# Designing a minibinder for a phosphotransferase IIB subunit

The target is the lactose/cellobiose-specific IIB subunit of a bacterial phosphotransferase system.

Target sequence: MKKILVACGTGMATSTMISEKIKGILEEKGIDCVINQCILSEIASNASNVDLIVTSMRVDEEYNAPVLLGTAFLTGINEEEATEKLLEILS

Starting binder sequence: SRRRQVLNLMESAFEELEDMIENAESPRELHRELKAWREEMEDIRETVEENVKTPEDRLLLKLLEGFLDKLDKTIEEVEKLVEENGGGEGNHN

Co-folded model of the target and the binder:
Amino acid sequence: MKKILVACGTGMATSTMISEKIKGILEEKGIDCVINQCILSEIASNASNVDLIVTSMRVDEEYNAPVLLGTAFLTGINEEEATEKLLEILS
Amino acid sequence: SRRRQVLNLMESAFEELEDMIENAESPRELHRELKAWREEMEDIRETVEENVKTPEDRLLLKLLEGFLDKLDKTIEEVEKLVEENGGGEGNHN
Repeated sequence: MKKILVACGTGMATSTMISEKIKGILEEKGIDCVINQCILSEIASNASNVDLIVTSMRVDEEYNAPVLLGTAFLTGINEEEATEKLLEILS
Repeated sequence: SRRRQVLNLMESAFEELEDMIENAESPRELHRELKAWREEMEDIRETVEENVKTPEDRLLLKLLEGFLDKLDKTIEEVEKLVEENGGGEGNHN
């Protein structure tokens, strides 16, 4: 069971689209996951015991888990590369 | 199709902006949320601009620019509301 935190700004549409895309990728690969969402300012308080943090924008802060920029899952640009990184981190 | 995905994304963003305006609890809260969203969407626009390759990428960039323009205008309107009224929020502890 992989625990993923998707952190976005205010837009529910962006967080939902990123979350749904990641869920679809992991289901196709047979990787069991739980995805939670939060706003960017709440990452630190929500990042305990997560395997990966996916953000909708570039962030400078360090957390107790790897951070992956999730823009590709939203826009479709460089999605193959982002998928490879996602799977590598969660392997 | 990729074009359909781009259009759906931006349609959802515009609809969500209208919903946020309609359902805001206060002008100050709306302002804070809009400013945070503006920062996020500008970073997305920059990322798209840096990686433009296809006509669909150019369409997305154009739609993002239009969304940011509307967002900026909305923020300006909310700022005027907060300043002009002092709002109920400005008068309670």

All structures and outcomes here are computed, and none has been confirmed by experiment.

## Mutant 1

Problem: The starting binder is the reference. What happens with E16L in its helix 1 and L60K in helix 3?

Solution: The mutant is predicted to bind far worse. Binder E16 hydrogen bonds to the backbone of target M12 and A13, whereas leucine can only rest against A13. Binder L60 lies against target T75, while lysine instead contacts G76 and I77, hydrogen bonding to the G76 backbone. The binder also shifts position. Losing the glutamate's bonds plausibly hurts, but the two substitutions cannot be judged separately.

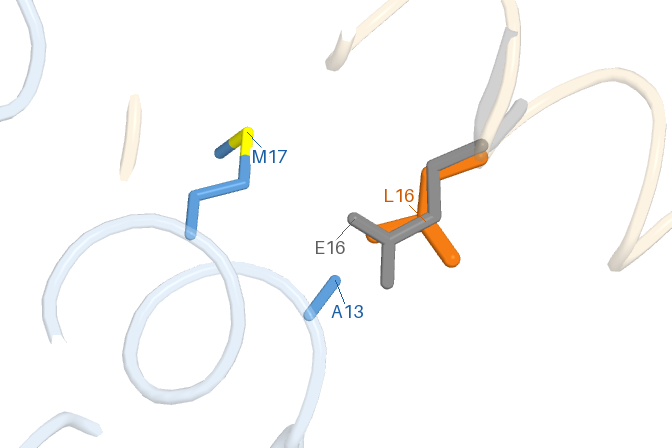
E16L near target A13 and M17, with the old binder overlaid on the new pose, the old side chain gray, the new one orange and target residues blue. These views use one predicted model apiece and draw its polar contacts as dashes; only those that persist from model to model count as bonds in the text.

## Mutant 2

Problem: How does E50R, a charge reversal in binder helix 2, compare with the reference?

Solution: Predicted binding is much worse. Binder E50 forms a salt bridge with target R58, and arginine puts a positive charge beside it instead. Replacing attraction with repulsion is the likely cause.

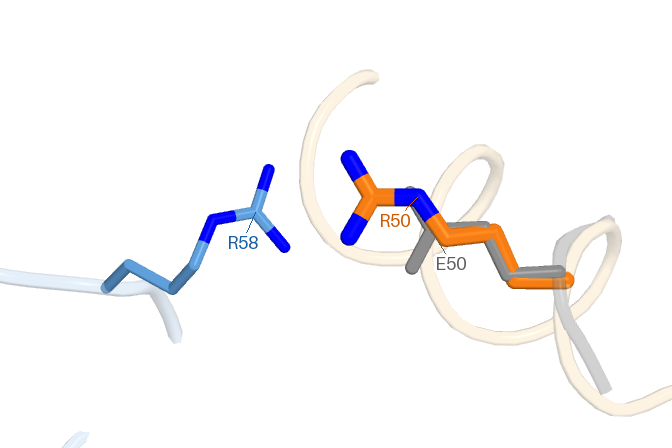
E50R beside target R58.

## Mutant 3

Problem: What does L9H do in binder helix 1?

Solution: It is predicted to bind worse. Histidine touches target M17 and L74 just as leucine does, so the difference probably lies in chemistry: a polar ring is a poorer partner for these hydrophobic side chains.

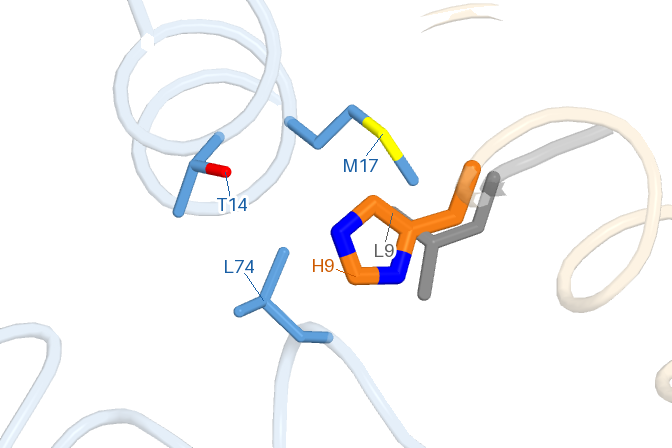
L9H with target T14, M17 and L74.

## Mutant 4

Problem: D57N removes a negative charge from binder helix 3. What follows?

Solution: The prediction is for worse binding. Aspartate sits against target I77, while asparagine only grazes T75 and I77. Binder V48 also loses I77, and binder E50 loses its salt bridge to target R58. The cost may therefore be spread along the interface.

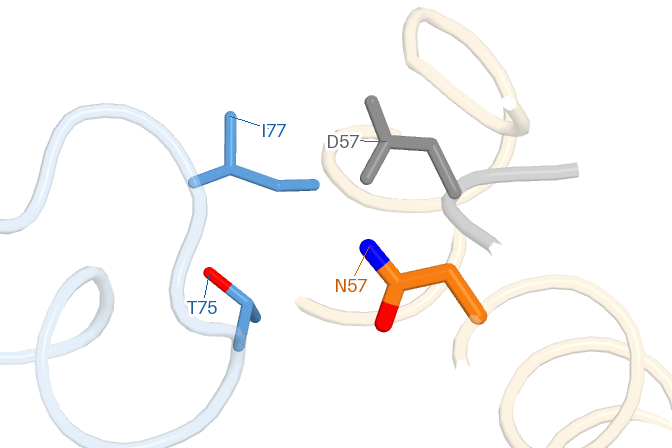
D57N near target T75 and I77.

## Mutant 5

Problem: How does the binder fare with E16Q in helix 1 and E50S in helix 2?

Solution: This pair is predicted to bind worse. Glutamine keeps a hydrogen bond to the backbone of target A13 and reaches T16, but gives up G11 and M12. Serine makes no lasting contact, leaving target R58 without that salt bridge. The binder moves, and its M20 and E33 leave target T10. Either lost charge could be responsible.

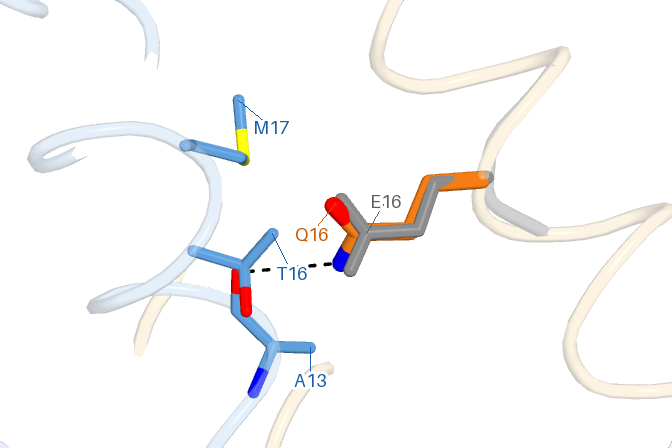
E16Q near target A13, T16 and M17, with the old binder overlaid on the new pose.

## Mutant 6

Problem: What is the effect of L60V in binder helix 3?

Solution: The mutant is predicted to bind better and becomes the reference. Leucine contacts target T75, while the shorter, branched valine fits against both T75 and I77. Binder Q5 also gains hydrogen bonds to target K21 and the F73 backbone. A compact side chain may let the neighboring helices settle more closely onto the target.

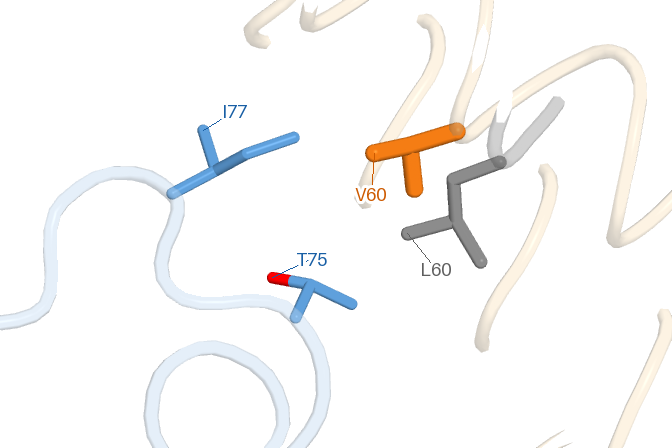
L60V with target T75 and I77.

## Mutant 7

Problem: Does E33H in binder helix 2 change anything?

Solution: Predicted binding is about the same, so the reference stays. The backbone of binder E33 hydrogen bonds to target T10, whereas histidine simply leans against T10. Neither that bond nor the negative charge appears essential.

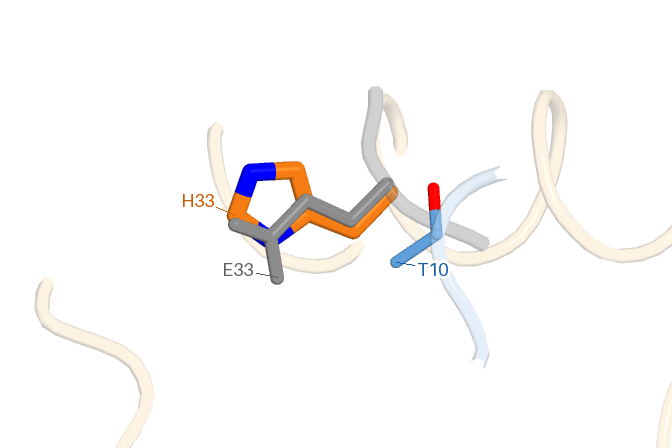
E33H beside target T10.

## Mutant 8

Problem: What comes of I44T in binder helix 2?

Solution: It is predicted to bind far worse. Isoleucine only brushes target S56, T71 and L74, and threonine makes firmer contact with T71, which hardly explains the drop. Binder L9, however, loses target A13 and T14. The larger, nonpolar isoleucine may support the surrounding packing.

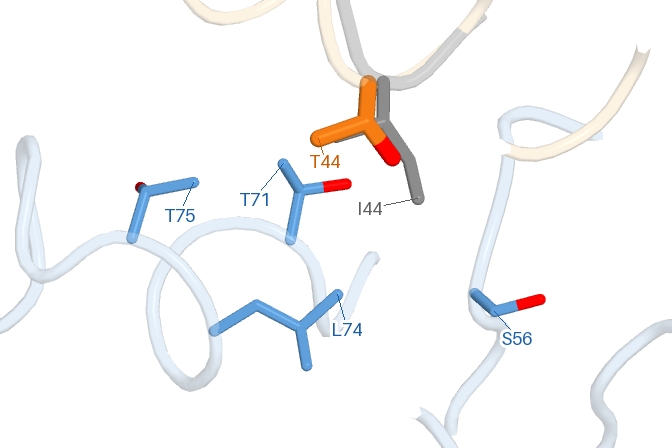
I44T with target S56, T71, L74 and T75.

## Mutant 9

Problem: How do A36I and T47V, both in binder helix 2, perform together?

Solution: They are predicted to bind better, and both enter the reference. Alanine scarcely reaches target T10, while isoleucine rests on G9. Valine keeps threonine's contact with target T71 and adds R58 and L69. Swapping a hydroxyl for a methyl plausibly suits the leucine and the arginine's hydrocarbon stem, though either substitution could supply the gain.

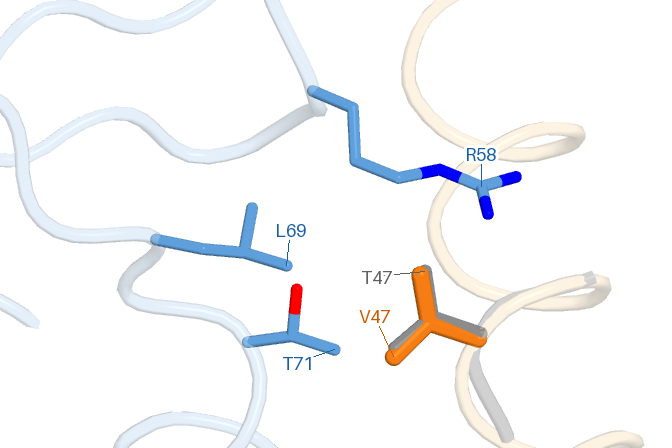
T47V with target R58, L69 and T71.

## Mutant 10

Problem: What happens when V6L and E16S in binder helix 1 accompany V48L in helix 2?

Solution: The combination is predicted to bind much worse. Binder L6 retains valine's contact with target T75, but L48 loses T75 and keeps only I77. Serine barely reaches target A13, giving up glutamate's backbone hydrogen bonds to M12 and A13. This fits the earlier mutants lacking E16, although none changes that position alone.

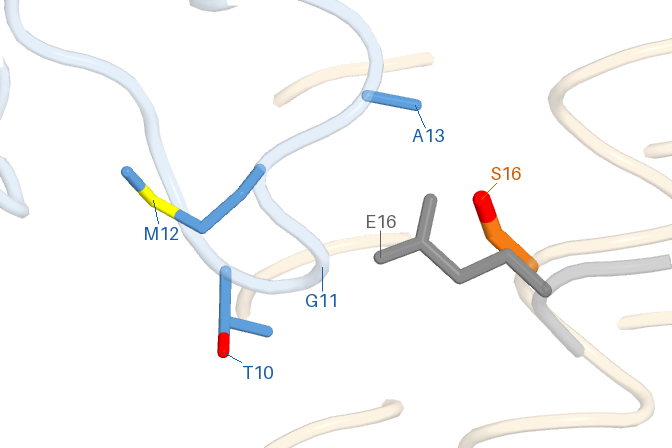
E16S near target T10, G11, M12 and A13.

## Mutant 11

Problem: What do R2M and V6T in binder helix 1 do alongside E33R in helix 2?

Solution: The mutant is predicted to bind about as well as the reference, which is retained. Methionine still covers target G76 and I77 but lacks arginine's hydrogen bond to the G76 backbone. Threonine loosens valine's contact with target T75. Binder R33 stays against target T10 without the backbone hydrogen bond. These positions seem tolerant, unless opposing effects cancel.

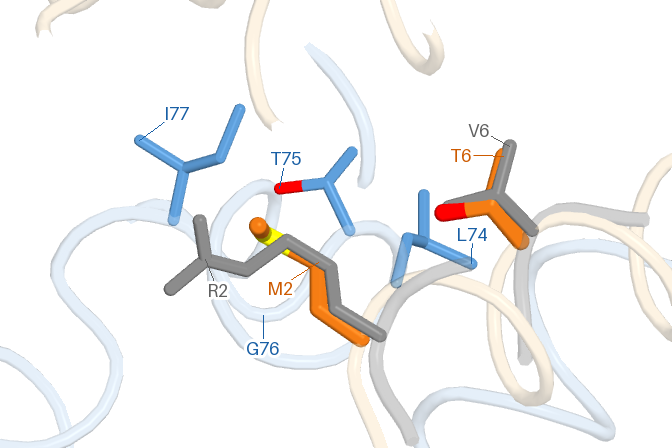
R2M and V6T near target L74, T75, G76 and I77.

## Mutant 12

Problem: How does L9F in binder helix 1 compare?

Solution: Predicted binding is essentially unchanged, and leucine stays. In the reference it contacts target A13, T14, M17 and L74, while phenylalanine keeps only T14 and L74. Since histidine fares worse here, hydrophobic character may matter more than exact shape.

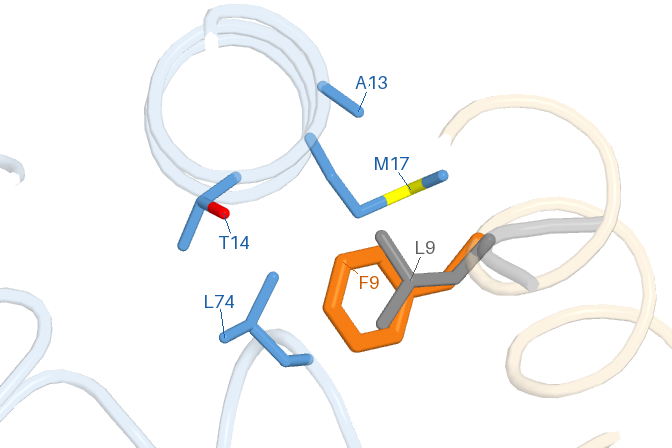
L9F with target A13, T14, M17 and L74.

## Mutant 13

Problem: What does S12A contribute in binder helix 1?

Solution: It makes no clear difference to predicted binding and is not kept. Serine and alanine both merely skim target A13, so the hydroxyl seems to do little at the interface.

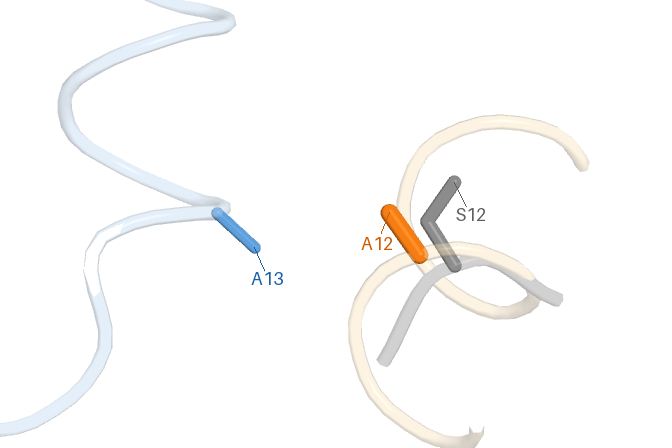
S12A near target A13.

## Mutant 14

Problem: D43E lengthens an acidic side chain in binder helix 2. What is the result?

Solution: The mutant is predicted to bind far worse. Both acids contact target M57 and R58, with a salt bridge to R58 and a hydrogen bond to its backbone, so their own contacts do not explain it. Elsewhere, binder E46 loses its salt bridge to R58, and binder E33 its backbone bond to target T10. The extra methylene may disturb how helix 2 sits.

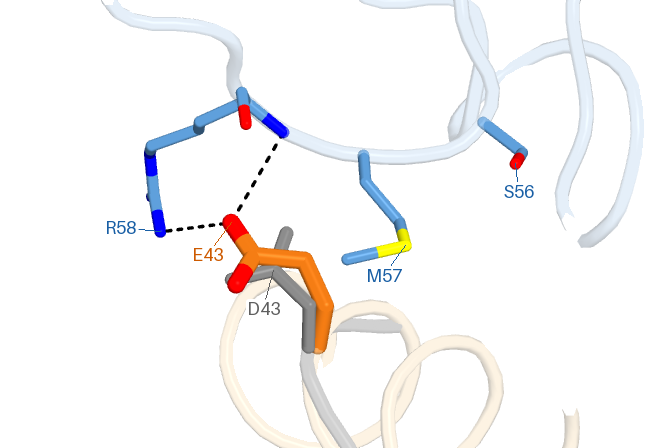
D43E with target S56, M57 and R58.

## Mutant 15

Problem: How does the binder respond to R2N in helix 1 with E33D and M41F in helix 2?

Solution: It is predicted to bind better, and all three substitutions join the reference. Asparagine keeps target G76 but drops arginine's hydrogen bond and its contact with I77. Aspartate stays against target T10 without the backbone bond. Phenylalanine packs against target T14, which methionine hardly reaches. The ring filling that space is a reasonable explanation, but M41F is not tested alone.

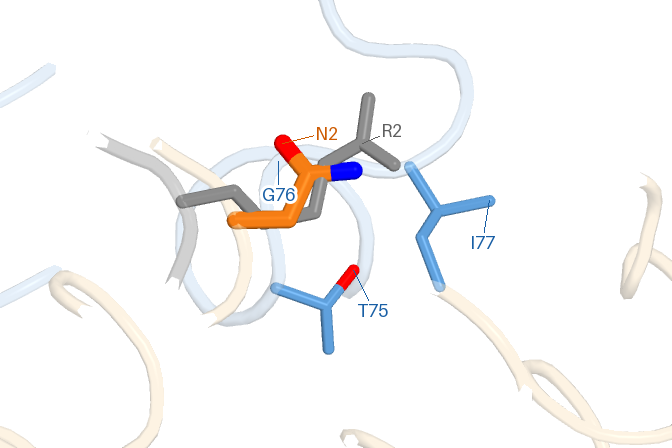
R2N near target T75, G76 and I77.

## Mutant 16

Problem: What follows from R3Y in binder helix 1 with W37M and E39I in helix 2?

Solution: Binding is predicted to be worse, so the reference stands. Neither residue at binder position 3 makes a stable target contact. Methionine loses tryptophan's light touch on target T10 and G11, while isoleucine contacts target M57 as glutamate does. Binder Q5 also loses its hydrogen bond to target K21. These changes do not single out a culprit.

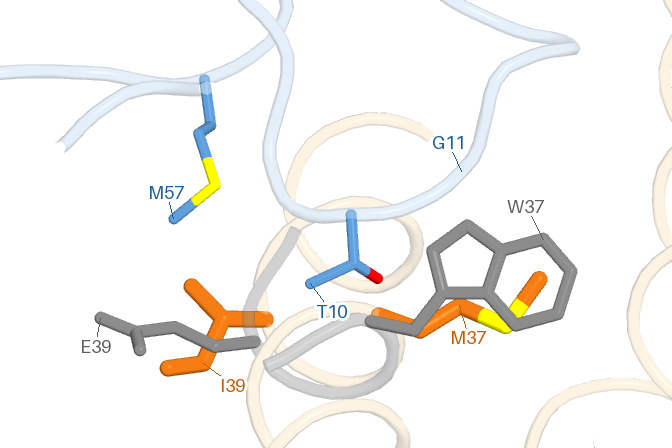
E39I and W37M near target T10, G11 and M57.

## What the predictions favor

The best design is mutant 15, which carries R2N, E33D, A36I, M41F, T47V and L60V. It is predicted to bind far better than the start, and its interface is modelled with confidence.

Final binder sequence: SNRRQVLNLMESAFEELEDMIENAESPRELHRDLKIWREEFEDIREVVEENVKTPEDRLVLKLLEGFLDKLDKTIEEVEKLVEENGGGEGNHN

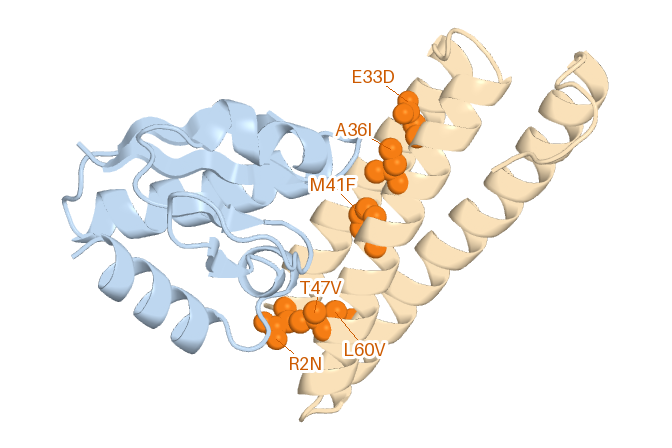
The final complex, with the target pale blue, the binder pale orange and side chains that differ from the start as orange spheres.

The predictions favor acidic side chains around target R58, supplied by binder D43, E46 and E50, with the short aspartate preferred at 43. They also favor binder E16 against the backbone of target M12 and A13, although that evidence comes from combined substitutions. Binder E40 and Q5 provide further hydrogen bonds but are never varied.

Nonpolar packing carries much of the rest. Binder position 9 suits leucine or phenylalanine near target T14 and L74, and position 44 suits isoleucine. Compact V60 fits target T75 and I77 alongside binder V48 and D57. Binder I36, F41 and V47, each introduced with other substitutions, cover target G9, T14 and the R58, L69 and T71 patch, respectively. Binder positions 2, 12 and 33 appear more forgiving.

The predictions argue against a positive charge at binder position 50, a longer acid at 43, polar replacements at 9 or 44, and removing the charge at 16 or 57.